Side-chain variants of a minibinder against the Escherichia coli ferric uptake regulation protein

A surface that mixes nonpolar side chains with charges of both signs poses a problem of balance: a binder must cover the former without stripping water from the latter and leaving them unpaired. The site considered here, on the ferric uptake regulation protein of Escherichia coli, is such a surface, and the binder is a helical miniprotein of 94 residues. All structures, and the direction of each change in binding, are computed and have not been checked by experiment.

Target sequence: TDNNTALKKAGLKVTLPRLKILEVLQEPDNHHVSAEDLYKRLIDMGEEIGLATVYRVLNQFDDAGIVTRHNFEGGKSVFELTQQHHHDHLICLDCGKVIEFSDDSIEARQREIAAKHGIRLTNHSLYLYGHCAEGDCREDEHAHEGK

Starting binder sequence: SEVAQRLADLQFALKEILEFMAKGLLTEEERERAFEEWDRRHEELRRAGADPELLRIARRHARRGRRRPRAAGRIWEDYLDELERVWERQRRAR

Co-folded model of the target and the binder:
Amino acid sequence: TDNNTALKKAGLKVTLPRLKILEVLQEPDNHHVSAEDLYKRLIDMGEEIGLATVYRVLNQFDDAGIVTRHNFEGGKSVFELTQQHHHDHLICLDCGKVIEFSDDSIEARQREIAAKHGIRLTNHSLYLYGHCAEGDCREDEHAHEGK
Amino acid sequence: SEVAQRLADLQFALKEILEFMAKGLLTEEERERAFEEWDRRHEELRRAGADPELLRIARRHARRGRRRPRAAGRIWEDYLDELERVWERQRRAR
């Protein structure tokens, strides 16, 4: 989808910082990215966008539903472009691999549990932490060249 | 641009120190060691030619945080506000 159109549909004026931040979020290596790593990517691209602006734009995007913030165990918040359908995350504690998934039976069970306690669910976030199967870990790939 | 990357790392190190302080996750000794290491990295960047105005601002807020641990979260917000004013001024001067 055209980034200009996405910003306008969210009620946000089109500005260069907003466009550049969307561009980074659309890069394959930055689909899930911290504000800090996004800022460092913008420096590498030669963009003159201030650190405070990066935080502000990401907060605006979160408020407008353009990005979703995730607080994965182990520290940094990461952001991704919000997808139309809900998805949950599997995380490898060794290499940091993030797998998106969705399962209707899990969501139904969550609603049943909440109803037993008198709560109607309007939202959830599910983060599953584990380790890649033997031989499948990408840890060496993340111990990478650039430091 | 390596100096710019290292300056960003220094800024994010300050953020981490202030966040840990605000959450009560640092002993007094750990806090002192963190600010001592932060100061060392700041001096290295000064010698490497990083933007002196940005370094001065970062140091001012680091010193505030070191002296006023209970205000650490507010200090980070104040730092971001000052950075915004500096970036706007520098952008206009181009």

Each trial mutates the working design, meaning the best binder so far, and is compared with it. Mutations always refer to the binder, which initially meets the target through helices 1 and 4.

In trial 1, p.Glu19Trp is predicted to diminish binding. Glu19, on helix 1, has no steady target contact in the starting design, and the variant cannot be placed on the target with confidence. The contacts do not explain the loss.

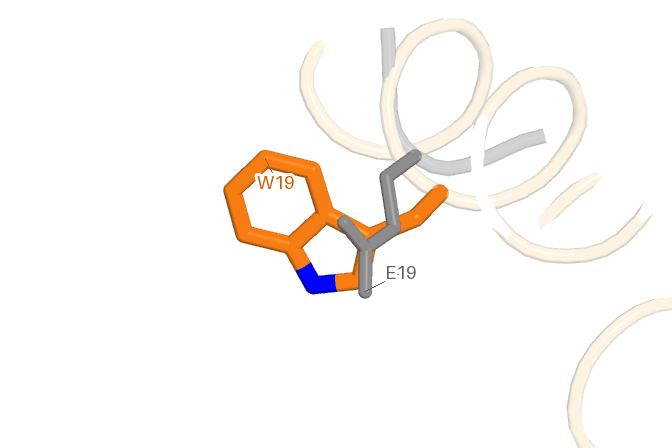
Close-up of p.Glu19Trp laid onto the earlier pose, with the old side chain gray and the new one orange; target residues, blue in close-ups, are too distant to be drawn. Throughout, dashed lines are the polar contacts of just the one model drawn; the text counts only contacts that most of the models share.

Trial 2, p.Phe12Met, gives a poorer predicted binder. Phe12 of helix 1 lies against target Glu36, Tyr39, Lys40 and Leu51. No reliable pose emerges with methionine, whose flexible chain may fill this patch less securely.

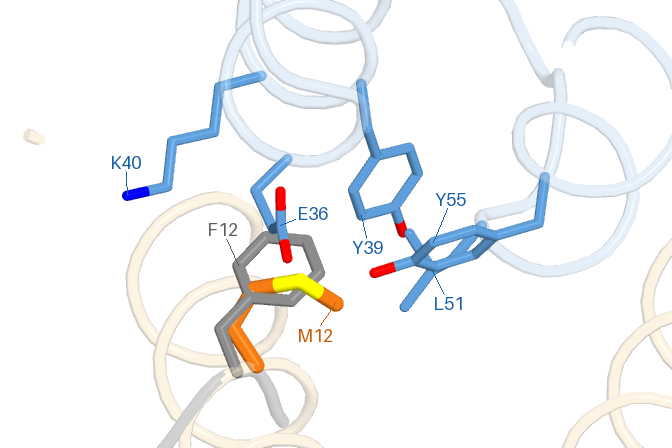
The p.Phe12Met site with target Glu36, Tyr39, Lys40, Leu51 and Tyr55.

With p.Ala8Gly in trial 3, predicted binding is reduced. The methyl group of Ala8 touches target Tyr39. Glycine removes that group and may also loosen helix 1, although the variant's position is too uncertain to tell which matters.

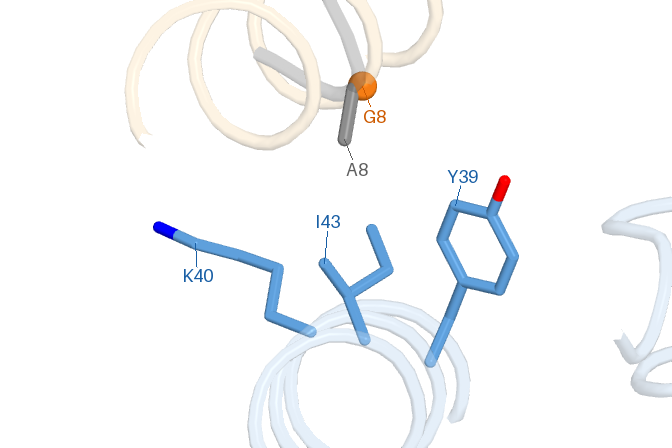
The p.Ala8Gly variant on the earlier pose, near target Tyr39, Lys40 and Ile43.

Trial 4 combines p.Leu80Pro and p.Glu84Gln and is predicted to diminish binding. On helix 4, Leu80 rests on target Ala52 and Tyr55, while Glu84 forms a salt bridge with target Arg56. The variant has no dependable pose. Proline tends to disrupt helices and glutamine lacks the charge, so either could be responsible.

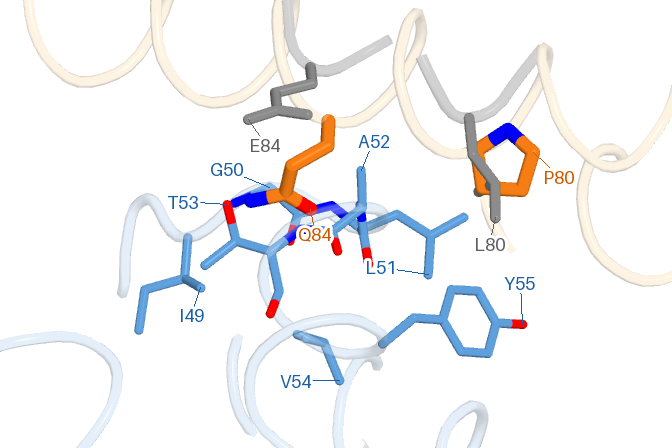
Mutations p.Leu80Pro and p.Glu84Gln on the earlier pose, with target residues Ile49 through Tyr55.

Predicted binding is reduced by p.Ala8Val in trial 5. The alanine beside target Tyr39 gives way to a branched side chain, and the binder's placement becomes uncertain. Valine may fit poorly in the starting arrangement, but no modelled contact establishes this.

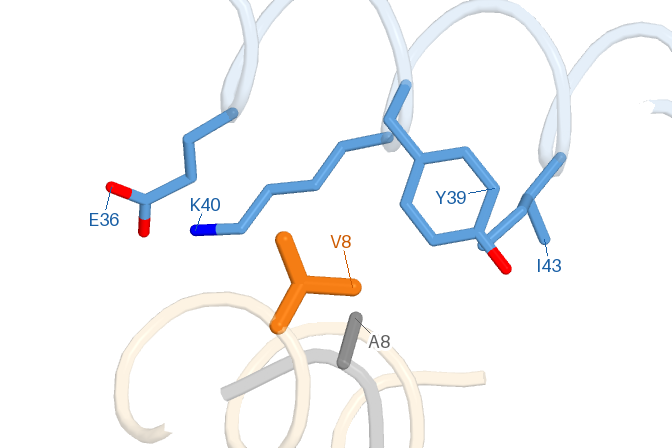
The p.Ala8Val site with target Glu36, Tyr39, Lys40 and Ile43.

The p.Gln11Met variant of trial 6 is a poorer predicted binder. Gln11, on helix 1, leans on target Leu51. Methionine would seem a reasonable neighbor for leucine, yet it yields no convincing complex, and the cause is unclear.

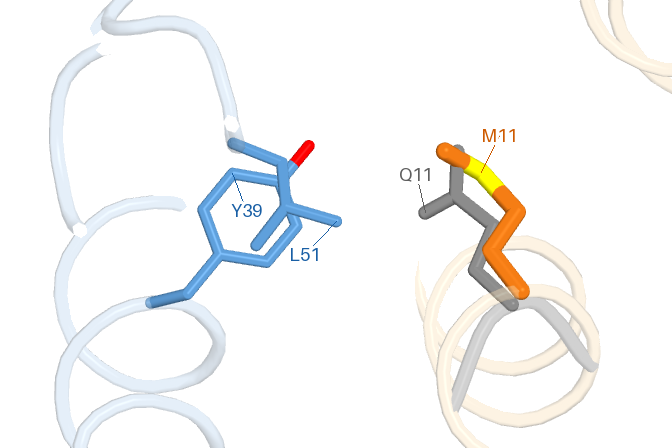
The p.Gln11Met variant on the earlier pose, beside target Tyr39 and Leu51.

In trial 7, p.Phe12His is predicted to diminish binding. Histidine keeps a ring where Phe12 covers target Tyr39 and Leu51, but no trustworthy pose results. Its smaller, more polar ring plausibly suits these neighbors less well.

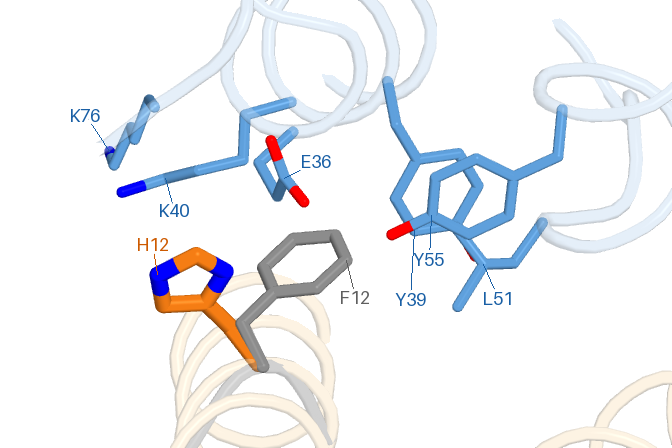
The p.Phe12His variant on the earlier pose, with target residues including Glu36, Tyr39, Leu51 and Tyr55.

Trial 8 introduces p.Trp87Tyr, and predicted binding is improved. Trp87, on helix 4, contacts only target Gly50. Tyr87 lies along the target loop from Glu48 to Gly50 and hydrogen bonds to the backbone of Glu48 and Ile49, while binder Trp76 gains contact with target Leu51. A ring tipped with a hydroxyl appears to suit the loop's exposed peptide groups. The mutation is carried forward.

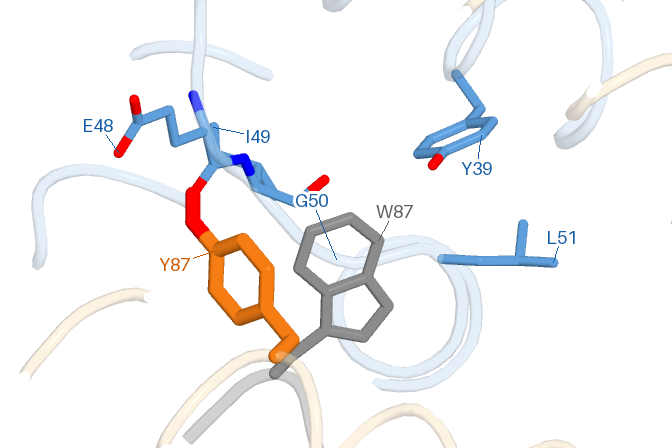
The p.Trp87Tyr site with target Tyr39, Glu48, Ile49, Gly50 and Leu51.

Together, p.Phe12Met and p.Leu80Trp make a far poorer predicted binder in trial 9. Binder Phe12 and Leu80 both touch target Leu51 in the working design, and the variant cannot be positioned reliably. Methionine was already unfavorable alone; tryptophan may add crowding near target Tyr55, but its share is not isolated.

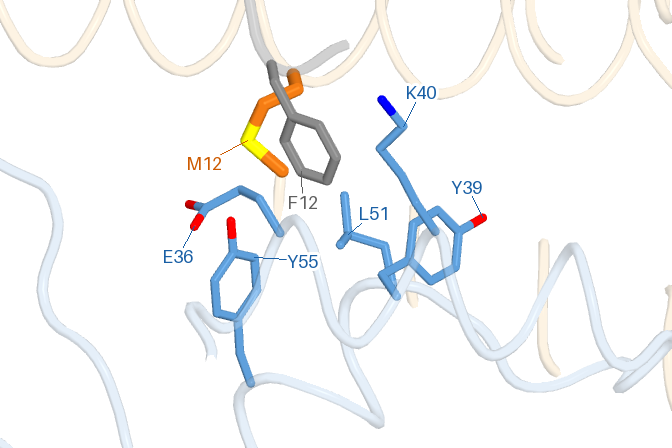
The p.Phe12Met site on the earlier pose, with target Glu36, Tyr39, Lys40, Leu51 and Tyr55.

Trial 10 pairs p.Asp9Ser with p.Lys15Leu and is predicted to boost binding. Helix 1 gives up the salt bridges from Asp9 to target Lys40 and from Lys15 to target Glu36. Instead, Ser9 hydrogen bonds to target Glu36 and Leu15 settles against target Tyr55. The pose shifts: binder Gln5 leaves target Lys40 and Asp44, binder Phe12 reaches target Ala35 and Tyr55, and binder Glu16 bonds to the backbone of target Ser77. Better nonpolar packing may outweigh the lost ion pairs, though neither mutation can be credited alone. Both enter the working design.

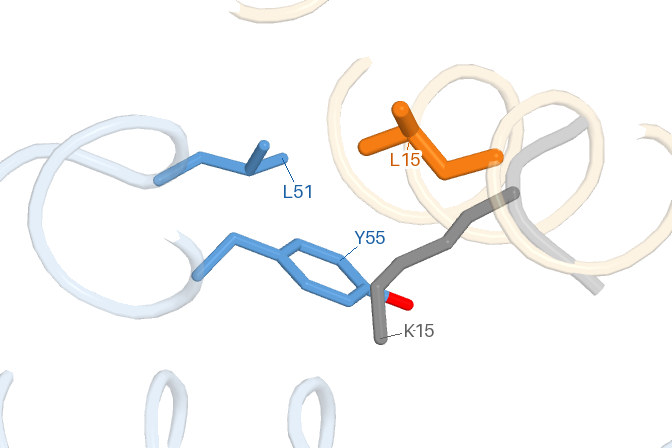
The p.Lys15Leu site with target Leu51 and Tyr55, the old binder laid onto the new pose.

Trial 11 applies p.Glu19Trp to this working design and gives a better predicted binder. Here Glu19 pairs with target Arg69 and hydrogen bonds to target Asn71 and Ser77. Trp19 instead lies against Arg69, while binder Glu16 takes over the salt bridge and gains a bond to Ser77. Binder Lys23 loses its contacts with target Asn71 but also its like-charge approach to Arg69. The contrast with trial 1 suggests that the shifted pose gives the indole an arginine to cover. Trp19 is retained.

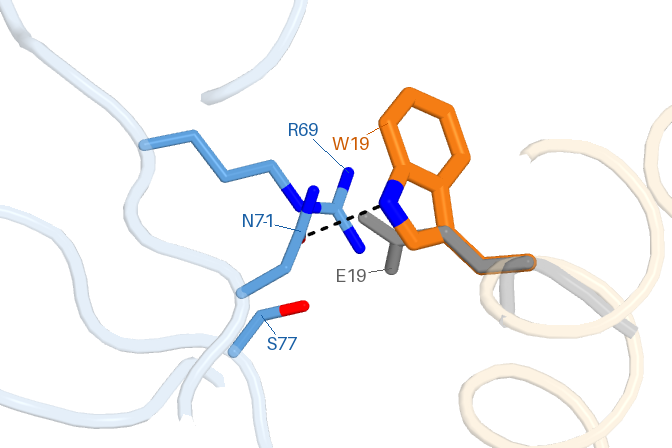
The p.Glu19Trp site with target Arg69, Asn71 and Ser77.

Predicted binding is essentially unchanged by p.Leu83Thr in trial 12. Leu83, on helix 4, only grazes target Leu51 and Ala52, and threonine rests on Ala52. The position seems peripheral, and the working design keeps leucine.

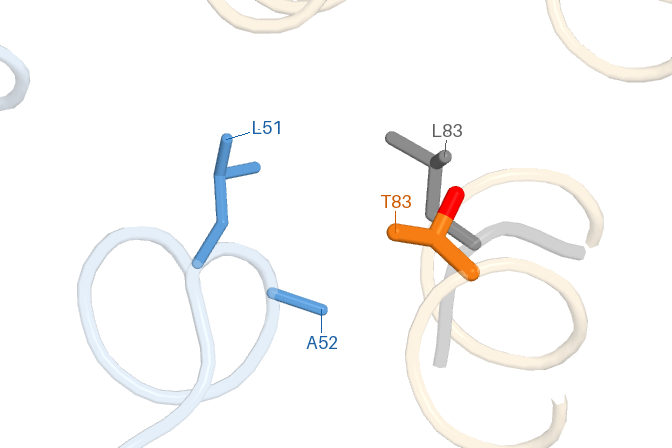
The p.Leu83Thr site with target Leu51 and Ala52.

In trial 13, p.Phe20Asp is predicted to diminish binding greatly. Phe20 of helix 1 covers target loop residues Asn71, Gly75 and Lys76. Aspartate trades this for a salt bridge with target Arg69, and binder Leu80 loses contact with target Tyr55. Another charge partner for the arginine apparently cannot replace the ring's broad packing.

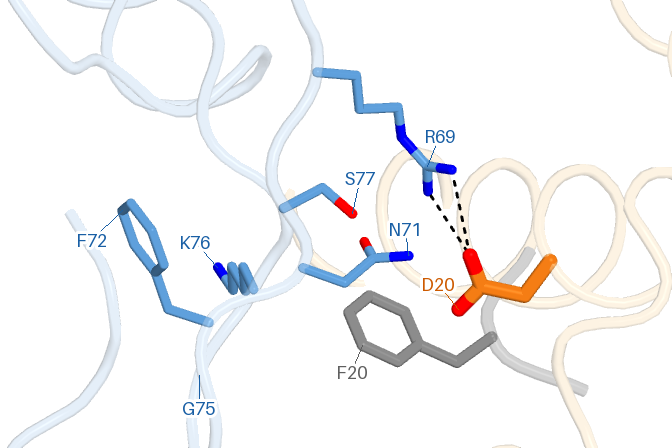
The p.Phe20Asp site with target Arg69, Asn71, Phe72, Gly75, Lys76 and Ser77.

Trial 14 combines p.Leu15Trp and p.Trp19Glu, and predicted binding is reduced. Trp15 touches target Leu51 and Ala52 as well as Tyr55, but binder Leu80 loses its hold on that tyrosine. Glu19 recovers its polar contacts, while binder Glu16 loses its salt bridge to target Arg69 and binder Lys23 again approaches that positive charge. Crowding at one position or competition at the other could account for the result.

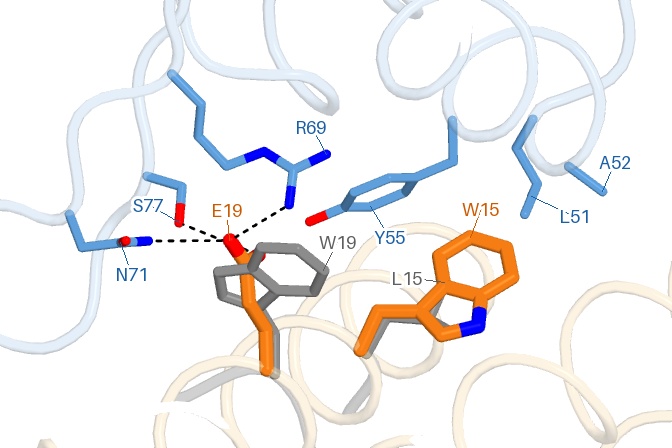
Mutations p.Leu15Trp and p.Trp19Glu with target Leu51, Ala52, Tyr55, Arg69, Asn71 and Ser77.

With p.Phe12Ile in trial 15, predicted binding stays about the same. Isoleucine keeps contact with target Glu36 and Leu51 but not Ala35, Tyr39 or Tyr55, and the salt bridge from binder Glu77 to target Arg56 is lost. The contacts do not explain why this costs so little, but a ring seems dispensable in this background. Phe12 remains.

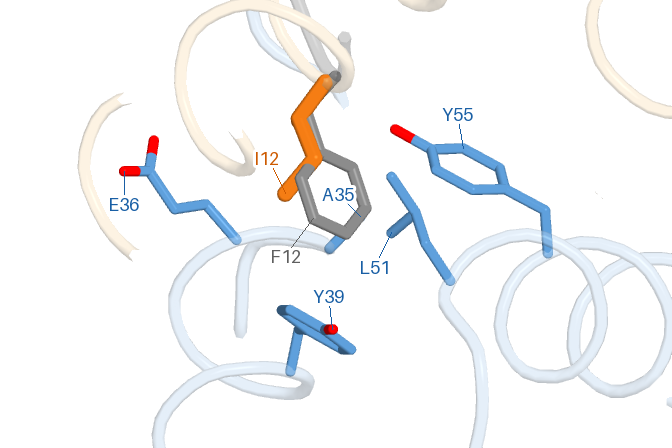
The p.Phe12Ile site with target Ala35, Glu36, Tyr39, Leu51 and Tyr55.

The p.Glu16Tyr variant of trial 16 is a far poorer predicted binder. Glu16, on helix 1, pairs with target Arg69 and hydrogen bonds to target Tyr55 and Ser77, including the serine's backbone. With tyrosine the complex is no longer modelled confidently, probably because a bulky neutral ring cannot sustain the carboxylate's network.

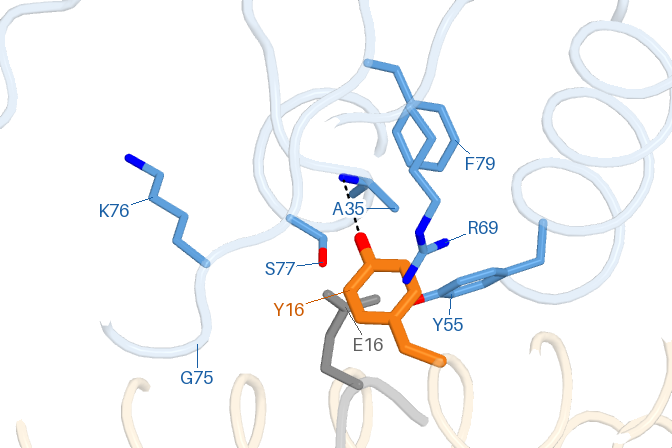
The p.Glu16Tyr site with target residues including Tyr55, Arg69, Ser77 and Phe79.

Trial 17, p.Ala8Thr, leaves predicted binding about level. Ala8 now only brushes target Tyr39 and Leu51. Threonine sits more firmly on Tyr39, but contacts elsewhere lapse, including binder Gln11 with target Leu51 and binder Glu77 with target Arg56. Gains and losses may cancel, and the contrast with similarly shaped valine could reflect the changed pose. Alanine is kept.

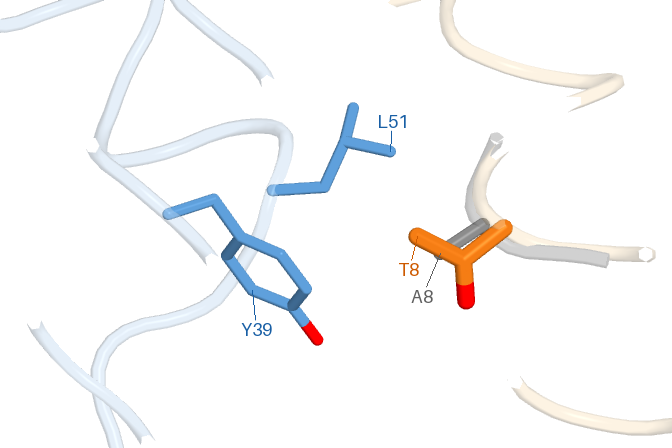
The p.Ala8Thr site with target Tyr39 and Leu51.

In trial 18, p.Trp76Met is predicted to boost binding. Trp76, on helix 4, rests on target Asn59, whereas methionine only skims Asn59 and Tyr55. The gains lie elsewhere: backbone hydrogen bonds link binder Leu15 with target Tyr55 and binder Glu77 with target Arg56, and binder Glu16 closes against target Ser77. Removing the bulky indole may let both helices seat more closely. The mutation is kept.

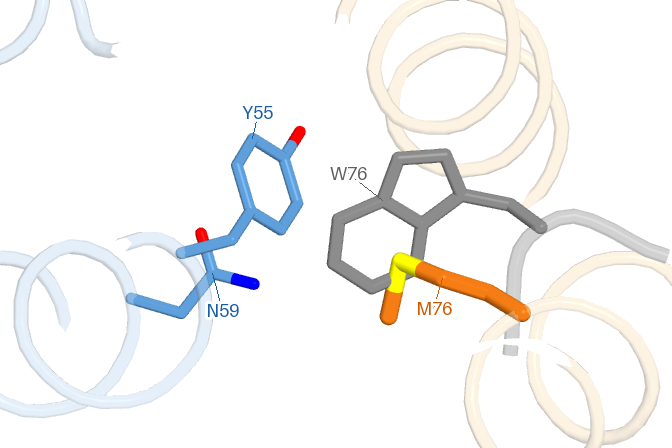
The p.Trp76Met site with target Tyr55 and Asn59.

The best design overall carries p.Asp9Ser, p.Lys15Leu, p.Glu19Trp, p.Trp76Met and p.Trp87Tyr. It is a far better predicted binder than the start, and its interface is modelled with confidence.

Final binder sequence: SEVAQRLASLQFALLEILWFMAKGLLTEEERERAFEEWDRRHEELRRAGADPELLRIARRHARRGRRRPRAAGRIMEDYLDELERVYERQRRAR

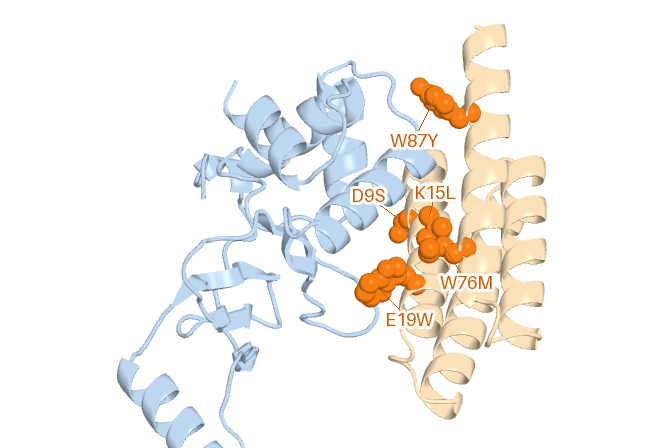
The whole final complex, with the target pale blue, the binder pale orange and the side chains that differ from the start as orange spheres.

The predictions favor a nonpolar center, in which binder Phe12, Leu15 and Leu80 cover the patch around target Tyr39, Leu51, Ala52 and Tyr55. Isoleucine is tolerated at binder position 12 in the shifted pose. Beside this center, they favor a carboxylate at position 16 to link target Tyr55, Arg69 and Ser77, and an aromatic ring at position 20 over the loop bearing target Asn71 and Gly75. Tryptophan at position 19 is favored once the pose brings it to target Arg69. At the edges, binder Tyr87 bonds to the backbone of target Glu48, binder Ser9 meets target Glu36, and binder Glu77, Asp81 and Glu84 surround target Arg56 with negative charge.

The predictions disfavor replacing Glu16 with tyrosine or Phe20 with aspartate, and prefer methionine to tryptophan at position 76. In the starting pose they also disfavor glycine or valine at position 8, methionine at 11, and methionine or histidine at 12. Proline at 80, glutamine at 84 and tryptophan at 15 or 80 are suspect, although each is seen only alongside another mutation.